# A helical minibinder against a Bacillaceae SpoVT-AbrB domain-containing protein

The starting design was a 64-residue minibinder whose two helices lay against the C-terminal part of its target, a SpoVT-AbrB domain-containing protein from Bacillaceae.

Target sequence: MTLLKKIDHTGRITLPKDLCGKFGLKKDDQVEITHDEQFIKIRKHQPEFVCAVTGKITDQGQTIGNAFISFEGIEQILQEQEHLKEKEKEKK

Starting design: GPRRALSKAALRRLIRQFERNIRIYARMLARRDDMSPAERAAILARMRIHQSILPNIREGLRNP

Co-folded model of the target and the binder:
């Protein structure tokens, strides 16, 4: 299933609409362009946000309701619960 | 890699973990009057972070 497209004189190429839909690309979205020896790789640019738990900037996380929480932040909450269980046992 | 939305079940579990952590921190602050100021400040800061986030993540359950 190979699509053939021409690169124009300024290096532009039109991404097929079906492919844009599959990858969630819309007008004015930014894409990241990388490459290896054989391929030019294009993916949707995911904005980075401040994690509400860790205070670190990352694109590795989710917005949950009105808060952005990184995957690291979720793991910290889970680990924090474990530590607090131990402190409850040692309440003296 | 692709991001996956939390299920409502997973979100409810996360909310309960926040609520539990807040309750434990509150008990520690109420019962351990002999904490150092640094220890008390650290516990309070962690509780405040949970308290500030909790209403925001609860919105994930209210809006479909």
């Amino acid at each position: 299933m190979t699509l053939l497209k021409k690169i124009d004189h300024t290096g532009r190429i039109t991404l097929p609409k079906d492919l844009c839909g599959k990858f969630g690309l819309k007008k004015d979205d930014q894409v990241e362009i990388t490459h290896d020896e054989q391929f030019i790789k294009i993916r949707k640019h995911q904005p980075e946000f401040v994690c509400a738990v860790t205070g670190k900037i990352t694109d590795q996380g989710q917005t949950i309701g009105n808060a952005f929480i990184s995957f690291e932040g979720i793991e910290q909450i889970l680990q924090e619960q474990e530590h607090l269980k131990e402190k409850e046992k040692e309440k003296k | 890699g692709p991001r996956r939305a939390l299920s409502k079940a997973a979100l409810r579990r996360l909310i309960r973990q926040f609520e539990r952590n807040i309750r434990i921190y509150a008990r520690m602050l109420a019962r351990r009057d002999d904490m150092s100021p640094a220890e008390r400040a650290a516990i309070l800061a962690r509780m405040r972070i949970h308290q500030s986030i909790l209403p925001n993540i609860r919105e994930g359950l209210r809006n479909p």

Binder helix 1 ran along a target helix. Its Phe18 rested on target Ile77, its Gln17, Arg20 and Asn21 gathered around target Gln81, and its Ile24 and Tyr25 covered target Leu84. On binder helix 2, His50 met target Ile77, Ile53 lay on target Ala52 and Val53, and Asn56 sat against target Asn66 and Ala67. Binder Leu6, Leu11 and Ile57 converged on target Ile64, in a strand, while binder Arg27 and Arg46 formed salt bridges with target Glu88 and Glu80, respectively.

All structures and binding outcomes here were predicted by computer, not measured. Each mutant was built on and compared with the reference, meaning the best design up to that point, and edits always name binder residues.

## The middle of helix 1 and the N-terminal loop

Asn21→Trp gave a poorer predicted binder than the starting design. The asparagine, midway along helix 1, had fitted against target Gln81 and Leu84. With tryptophan the binder could not be placed reliably, so its contacts were uncertain, but the indole ring may have been too large for the space between the helices.

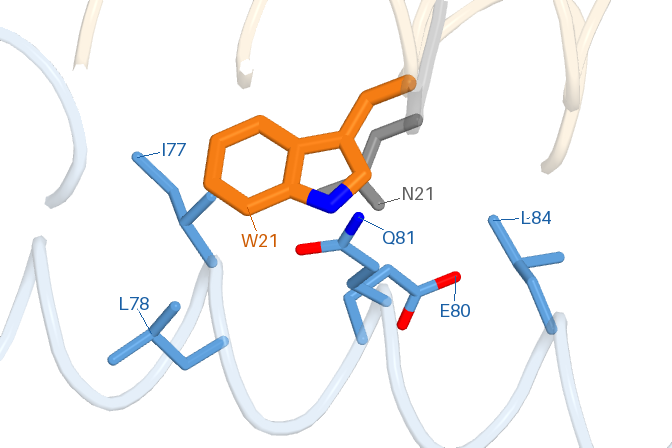
Asn21→Trp near target Ile77, Glu80, Gln81 and Leu84, with the old side chain in gray, the new one in orange and target residues in blue. These views use one predicted model apiece and draw its polar contacts as dashes; the discussion ignores those that don't recur across predictions.

Arg3→Thr left predicted affinity about the same. In the N-terminal loop, the arginine had leaned on target Gln46 and hydrogen-bonded to the backbone of target Gly61, whereas threonine made no lasting contact. Those peripheral interactions apparently contributed little, and the starting design remained the reference.

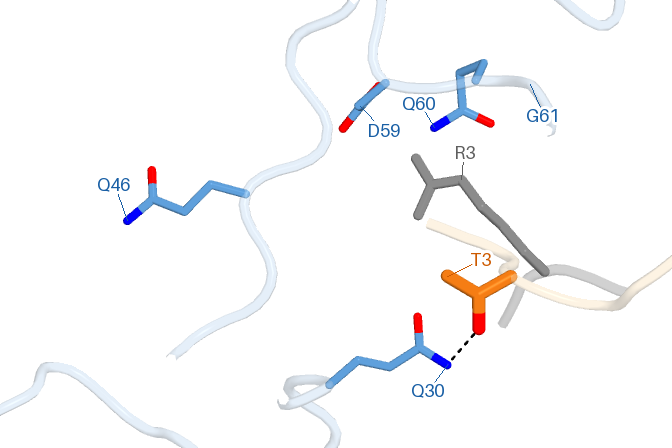
Arg3→Thr with target Gln30, Gln46, Asp59, Gln60 and Gly61.

Predicted affinity fell with Asn21→Gln. Glutamine kept the amide and added only a methylene, yet the fit against target Gln81 and Leu84 gave way to an uncertain binding mode. Together with the tryptophan mutant, this suggested little room for anything longer than asparagine.

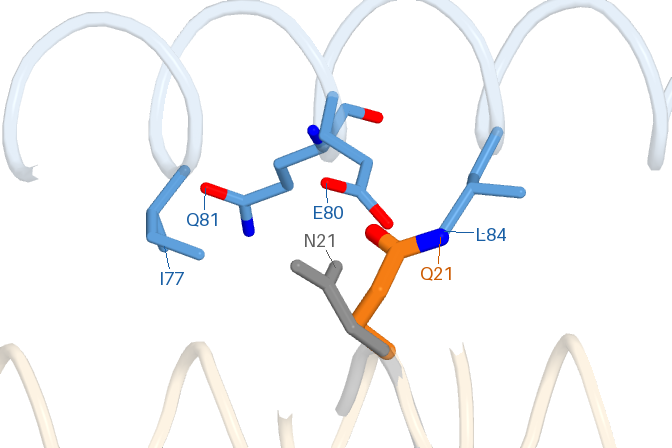
Asn21→Gln, superposed on the reference pose, with target Ile77, Glu80, Gln81 and Leu84.

## Helix 2, the target strands and the binder's N-terminal region

Ile57→Trp was predicted to be severely damaging. The isoleucine, late in helix 2, had made a hydrophobic contact with target Ile64, and the mutant had no well-defined position on the target. Tryptophan is also hydrophobic, so its bulk and rigid shape were the likelier problem.

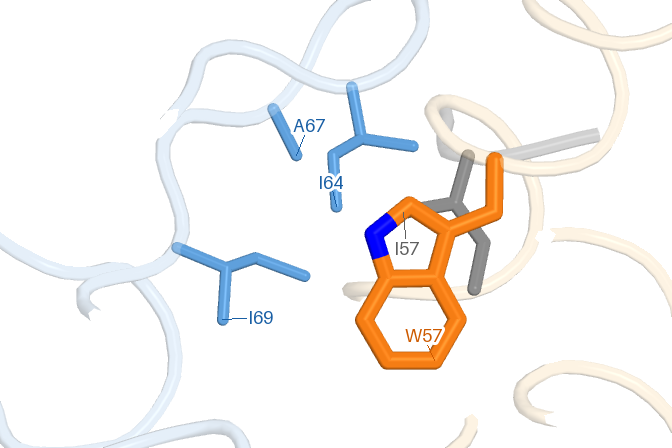
Ile57→Trp, superposed on the reference pose, with target Ile64, Ala67 and Ile69.

The Ile49→Leu mutant outperformed the reference in silico. From helix 2, isoleucine had only grazed Ala52 and Val53 in a target loop, while leucine settled onto that valine. Moving the branch one carbon farther from the backbone probably brought the methyl groups within better reach of this nonpolar patch. Leu49 was carried forward.

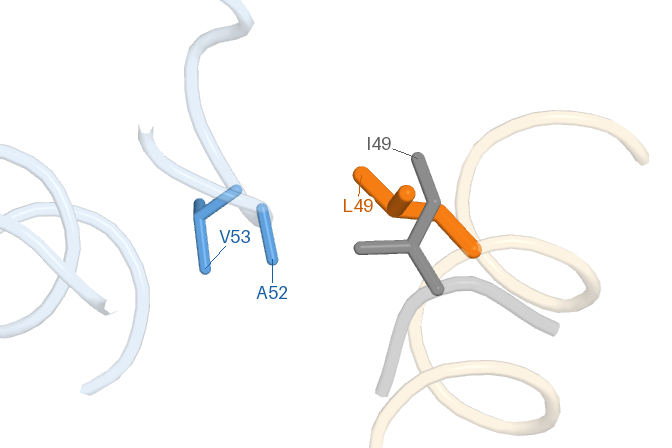
Ile49→Leu beside target Ala52 and Val53.

Arg3→Ser + Arg13→Lys was predicted to be tolerated, without a gain. In the new reference neither Arg3 in the loop nor Arg13 in helix 1 held a persistent target contact, and nor did their replacements. Binder Asn21 picked up a contact with target Glu80 to no evident benefit, and neither edit was kept.

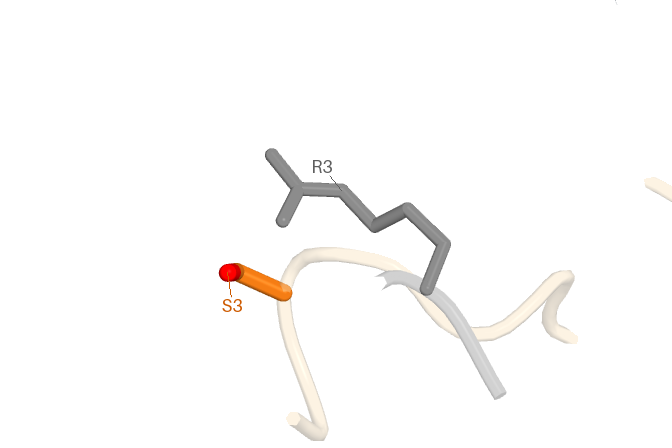
Arg3→Ser, with the old binder superposed on the new pose and no target residue near enough to draw.

Arg4→Lys made no appreciable difference to predicted affinity. Both side chains are positive, and both merely brushed target Gln62 from the N-terminal loop. Elsewhere, binder Arg20 came away from target Gln81 at no apparent cost. The reference retained Arg4.

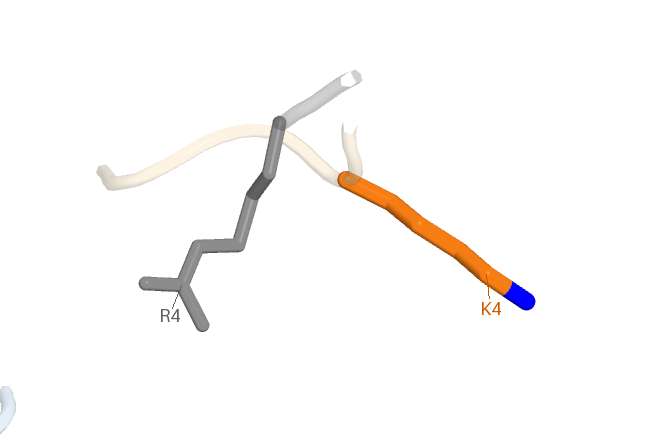
Arg4→Lys, with the old binder superposed on the new pose and no target residue within drawing range.

With Ala5→Arg + Ile57→Leu, predicted affinity increased. Alanine had skimmed target Gln62, and arginine lay just as lightly on target Gln62 and Thr63. Leucine kept the isoleucine's contact with target Ile64.

The clearer changes were at unedited positions. Binder Leu6 left target Ile64 and made a backbone hydrogen bond to target Gln62, and binder Leu14 came to rest on target Ile74. Binder Asn56 exchanged its backbone-to-backbone hydrogen bond with target Asn66 for a different bond to the same backbone, while binder Glu59 lost contact with that residue. This end of the interface seemed to have reseated, although neither edit could be credited alone. Both entered the reference.

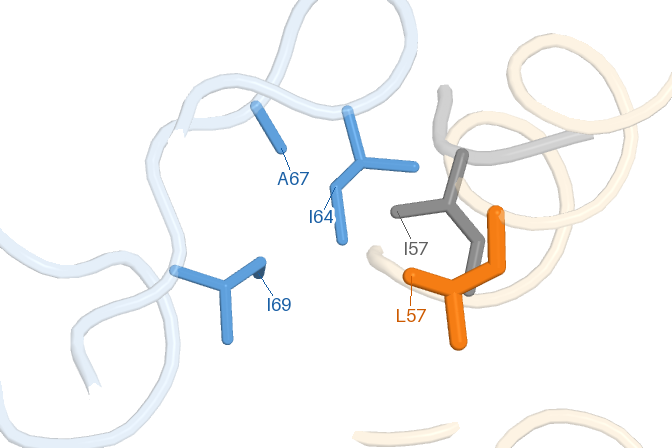
Ile57→Leu with target Ile64, Ala67 and Ile69.

Arg46→Tyr + Leu57→Ile produced a far poorer predicted binder, with no dependable placement on the target. One edit removed the positive charge that helix 2 had paired with target Glu80, and the other restored a β-branched side chain where leucine had met target Ile64. Either could have contributed, and this mutant did not separate them.

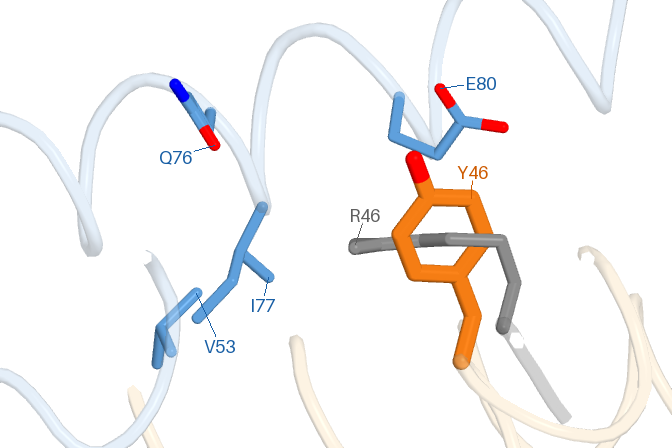
Arg46→Tyr with target Val53, Gln76, Ile77 and Glu80.

Predicted affinity fell sharply with Leu14→Ile + Asn56→Gln. On helix 1, Leu14 had sat against target Ile74, which isoleucine scarcely reached. On helix 2, glutamine preserved the asparagine's hydrogen bond to the target Asn66 backbone and its packing against target Asn66 and Ala67. The contacts therefore pointed to looser hydrophobic packing at position 14, though that edit was not tested alone.

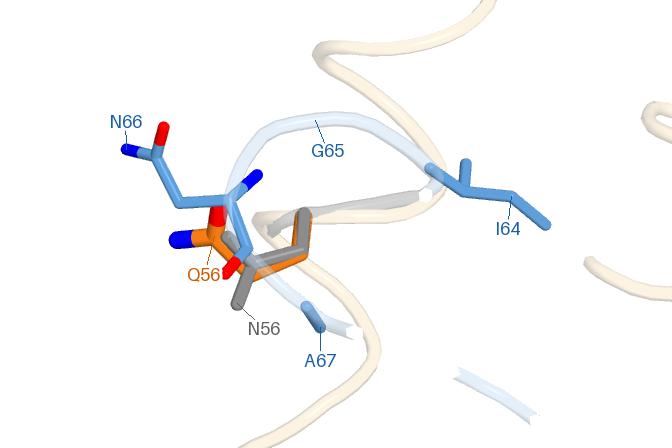
Asn56→Gln with target Ile64, Gly65, Asn66 and Ala67.

## Helix 1 against the target helix

Gln17→Val gave a far better predicted binder. Glutamine had rested on target Gln81. Valine kept that contact, added packing against target Leu78 and made a backbone hydrogen bond to target Gln81. Binder Asn21 also gained a hydrogen bond to that glutamine, while binder Arg20 moved off it. A compact nonpolar side chain plausibly suited the target leucine better than a long polar one and let the helices fit more closely. Val17 was carried forward.

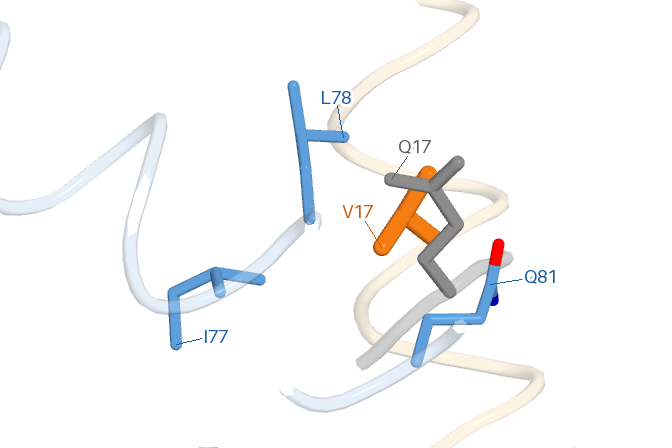
Gln17→Val facing target Ile77, Leu78 and Gln81.

Arg20→Glu + Asn56→Ser performed about as well as the reference in silico and was not kept. Arg20 had lain against the similarly charged target Lys85, whereas glutamate only brushed target Gln81. Serine stayed on target Ala67 but gave up the bond and packing with target Asn66. The hydrogen bonds from binder Val17 and Asn21 to target Gln81 also disappeared. Relief of repulsion may have offset these losses, or each effect may have been small.

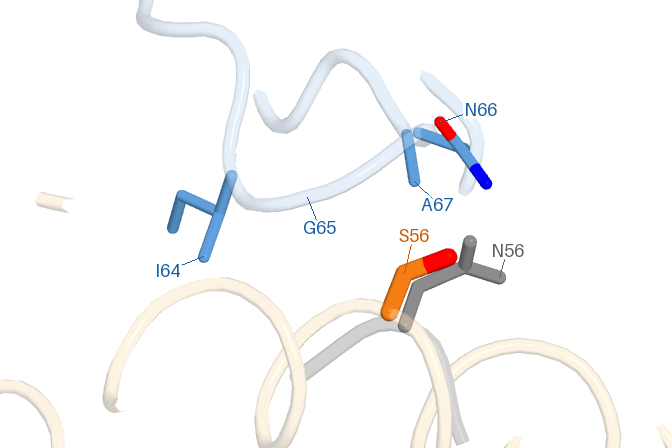
Asn56→Ser with target Ile64, Gly65, Asn66 and Ala67.

The Phe18→Leu mutant underperformed in silico. Leucine still reached target Ile77, but binder His50 no longer did, and binder Val17 and Asn21 lost their hydrogen bonds to target Gln81. A new contact between binder Leu57 and target Ile69 did not compensate. The larger aromatic ring probably filled the center of the interface and helped position its neighbors.

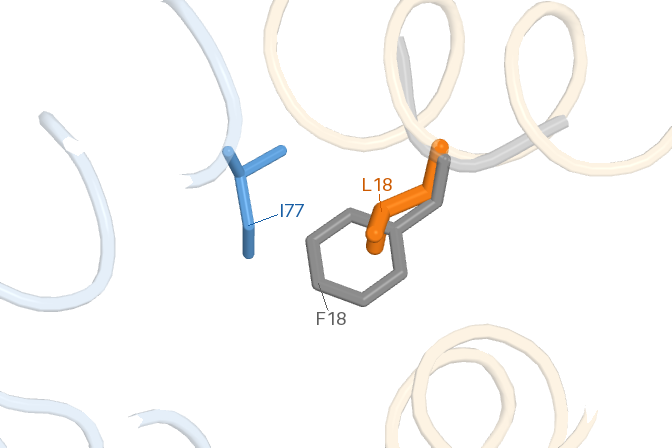
Phe18→Leu against target Ile77.

On its own, Arg20→Glu left predicted affinity essentially unchanged. It replaced the like-charge contact with target Lys85 by a salt bridge and added a hydrogen bond to target Gln81, while binder Asn21 lost its bond to that residue. Salt bridges open to water often yield little net energy, which might explain why the better charge match brought no gain. The reference kept Arg20.

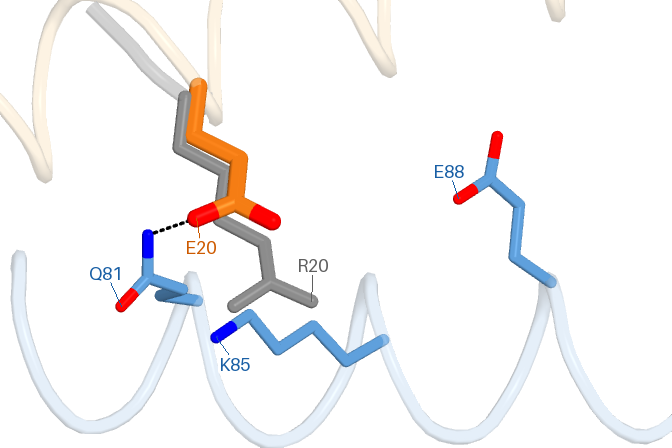
Arg20→Glu with target Gln81, Lys85 and Glu88.

## The edges of the interface

Arg5→Leu was predicted to be tolerated but offered no advantage, so Arg5 stayed. Leucine lay against target Gln62, where arginine had made only glancing contact with target Gln62 and Thr63. This loop position did not seem to need a positive charge. That hinted, without proving it, that Leu57 mattered more in the earlier Ala5→Arg + Ile57→Leu pair.

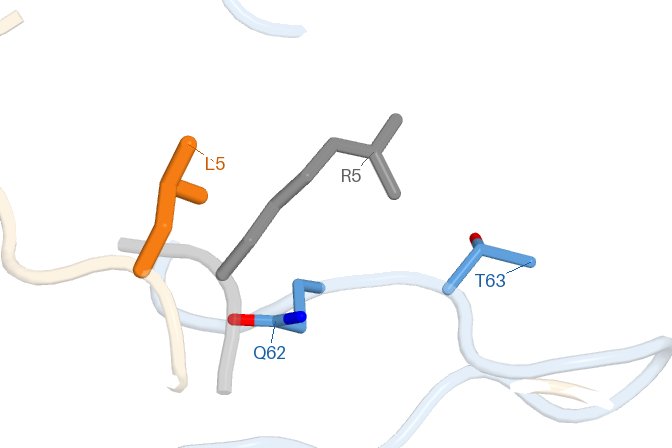
Arg5→Leu beside target Gln62 and Thr63.

Predicted affinity held steady with Asn56→His, which was not adopted. Histidine covered target Asn66 and Ala67 as asparagine had, but lacked the hydrogen bond to the target Asn66 backbone. Elsewhere, binder Arg3 gained a bond to the backbone of target Asp59. As with serine, the bond from position 56 appeared dispensable.

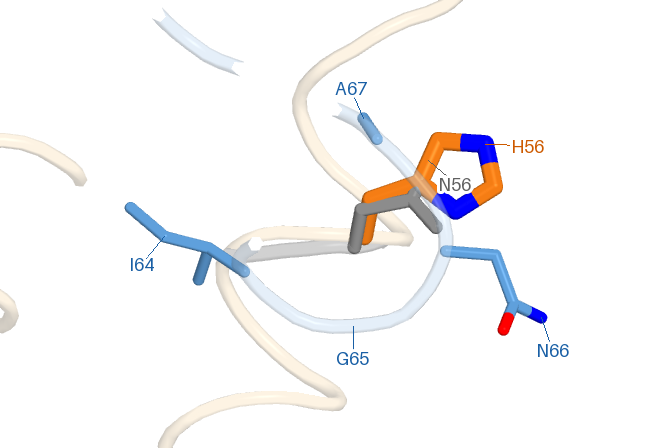
Asn56→His with target Ile64, Gly65, Asn66 and Ala67.

Arg31→Glu gave neither a better nor a poorer predicted binder. Arg31, in the loop between the binder helices, had been close to the positive target Lys91. Glutamate removed that mismatch but found no stable partner, while binder Arg20 gained a salt bridge with target Glu88. Repulsion at this edge was probably mild, and the reference was unchanged.

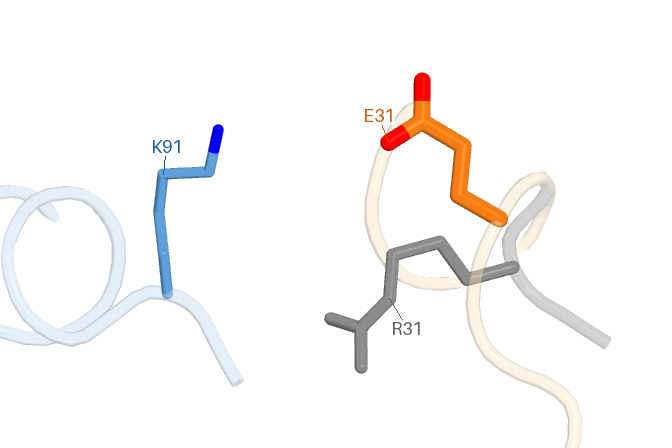
Arg31→Glu with target Lys91.

## Polar contacts around target Glu80 and Gln81

The Asn21→Ser mutant roughly matched the reference in silico and did not replace it. Asparagine had hydrogen-bonded to target Gln81 and fitted against both it and target Leu84, whereas serine hardly reached either. Since glutamine and tryptophan had lowered predicted affinity in the starting design, staying small seemed to matter more here than making those contacts.

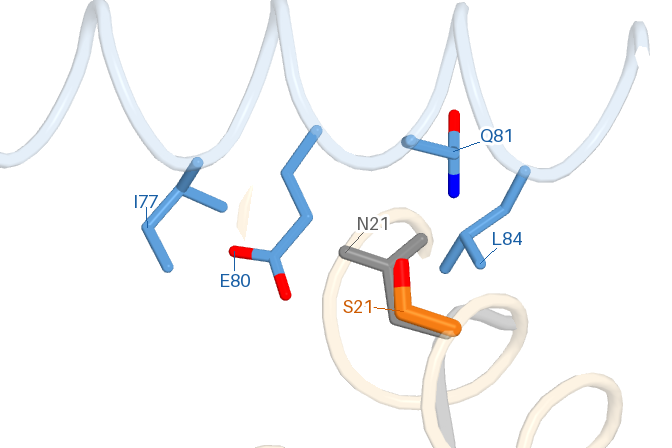
Asn21→Ser with target Ile77, Glu80, Gln81 and Leu84.

With Arg46→Tyr alone, predicted affinity decreased. The salt bridge to target Glu80 gave way to a marginal contact, and binder Val17 and Asn21 lost their hydrogen bonds to target Gln81. A neutral ring apparently could not stand in for the charge pair. The loss was smaller than with Arg46→Tyr + Leu57→Ile, consistent with a preference for Leu57, although the reference had gained Val17 in between.

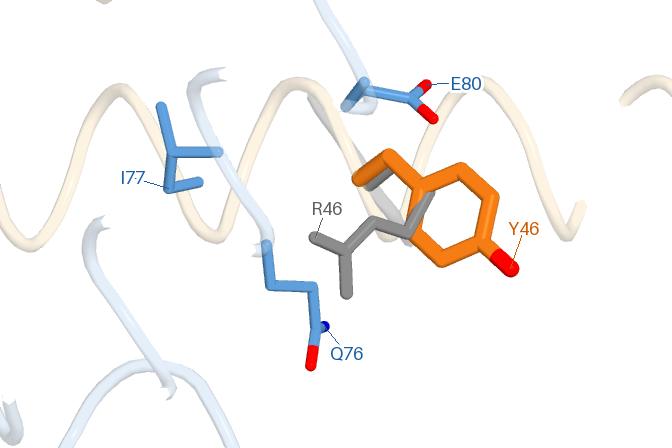
Arg46→Tyr with target Gln76, Ile77 and Glu80.

## The whole interface

The best design carried Ala5→Arg + Gln17→Val + Ile49→Leu + Ile57→Leu. It was a far better predicted binder than the starting design, and its interface was modelled with confidence.

Final design: GPRRRLSKAALRRLIRVFERNIRIYARMLARRDDMSPAERAAILARMRLHQSILPNLREGLRNP

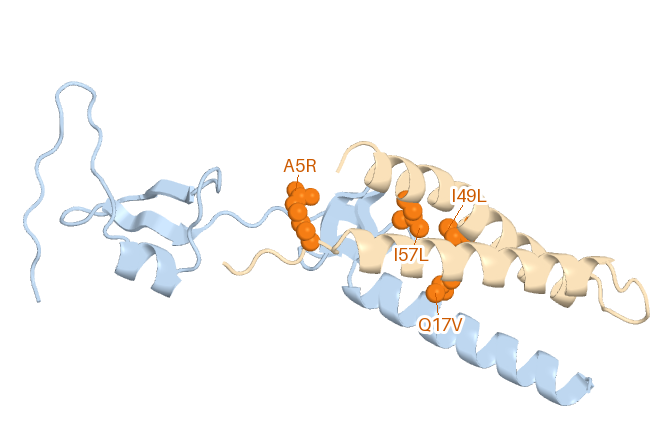
The final complex, with the target in pale blue, the binder in pale orange and the side chains that differ from the start as orange spheres.

The predictions favored closely fitted hydrophobic side chains. On binder helix 1, that meant a compact valine at 17 against target Leu78 and Gln81, an aromatic ring at 18 against target Ile77, and probably leucine at 14 against target Ile74. On helix 2, leucine was preferred to isoleucine at 49, near target Val53, although that contact was not prominent in the final model. The same preference probably held at 57, against target Ile64.

Among polar contacts, the best supported was binder Arg46 paired with target Glu80. Binder Leu6, Leu11, Ile24, Tyr25, Arg27, His50 and Ile53 also lined the final interface but were never varied. Binder positions 3, 4, 5, 13, 20, 31 and 56 accepted substitutions, and reversing the charges near target Lys85 and Lys91 brought no predicted gain.

The predictions argued against enlarging binder position 21 beyond asparagine, placing tryptophan at 57, shrinking Phe18 or exchanging Arg46 for a neutral ring. Overall they favored a binder that matched the shape of the target's nonpolar surface, stayed small opposite target Gln81 and Leu84, and kept a positive partner for target Glu80.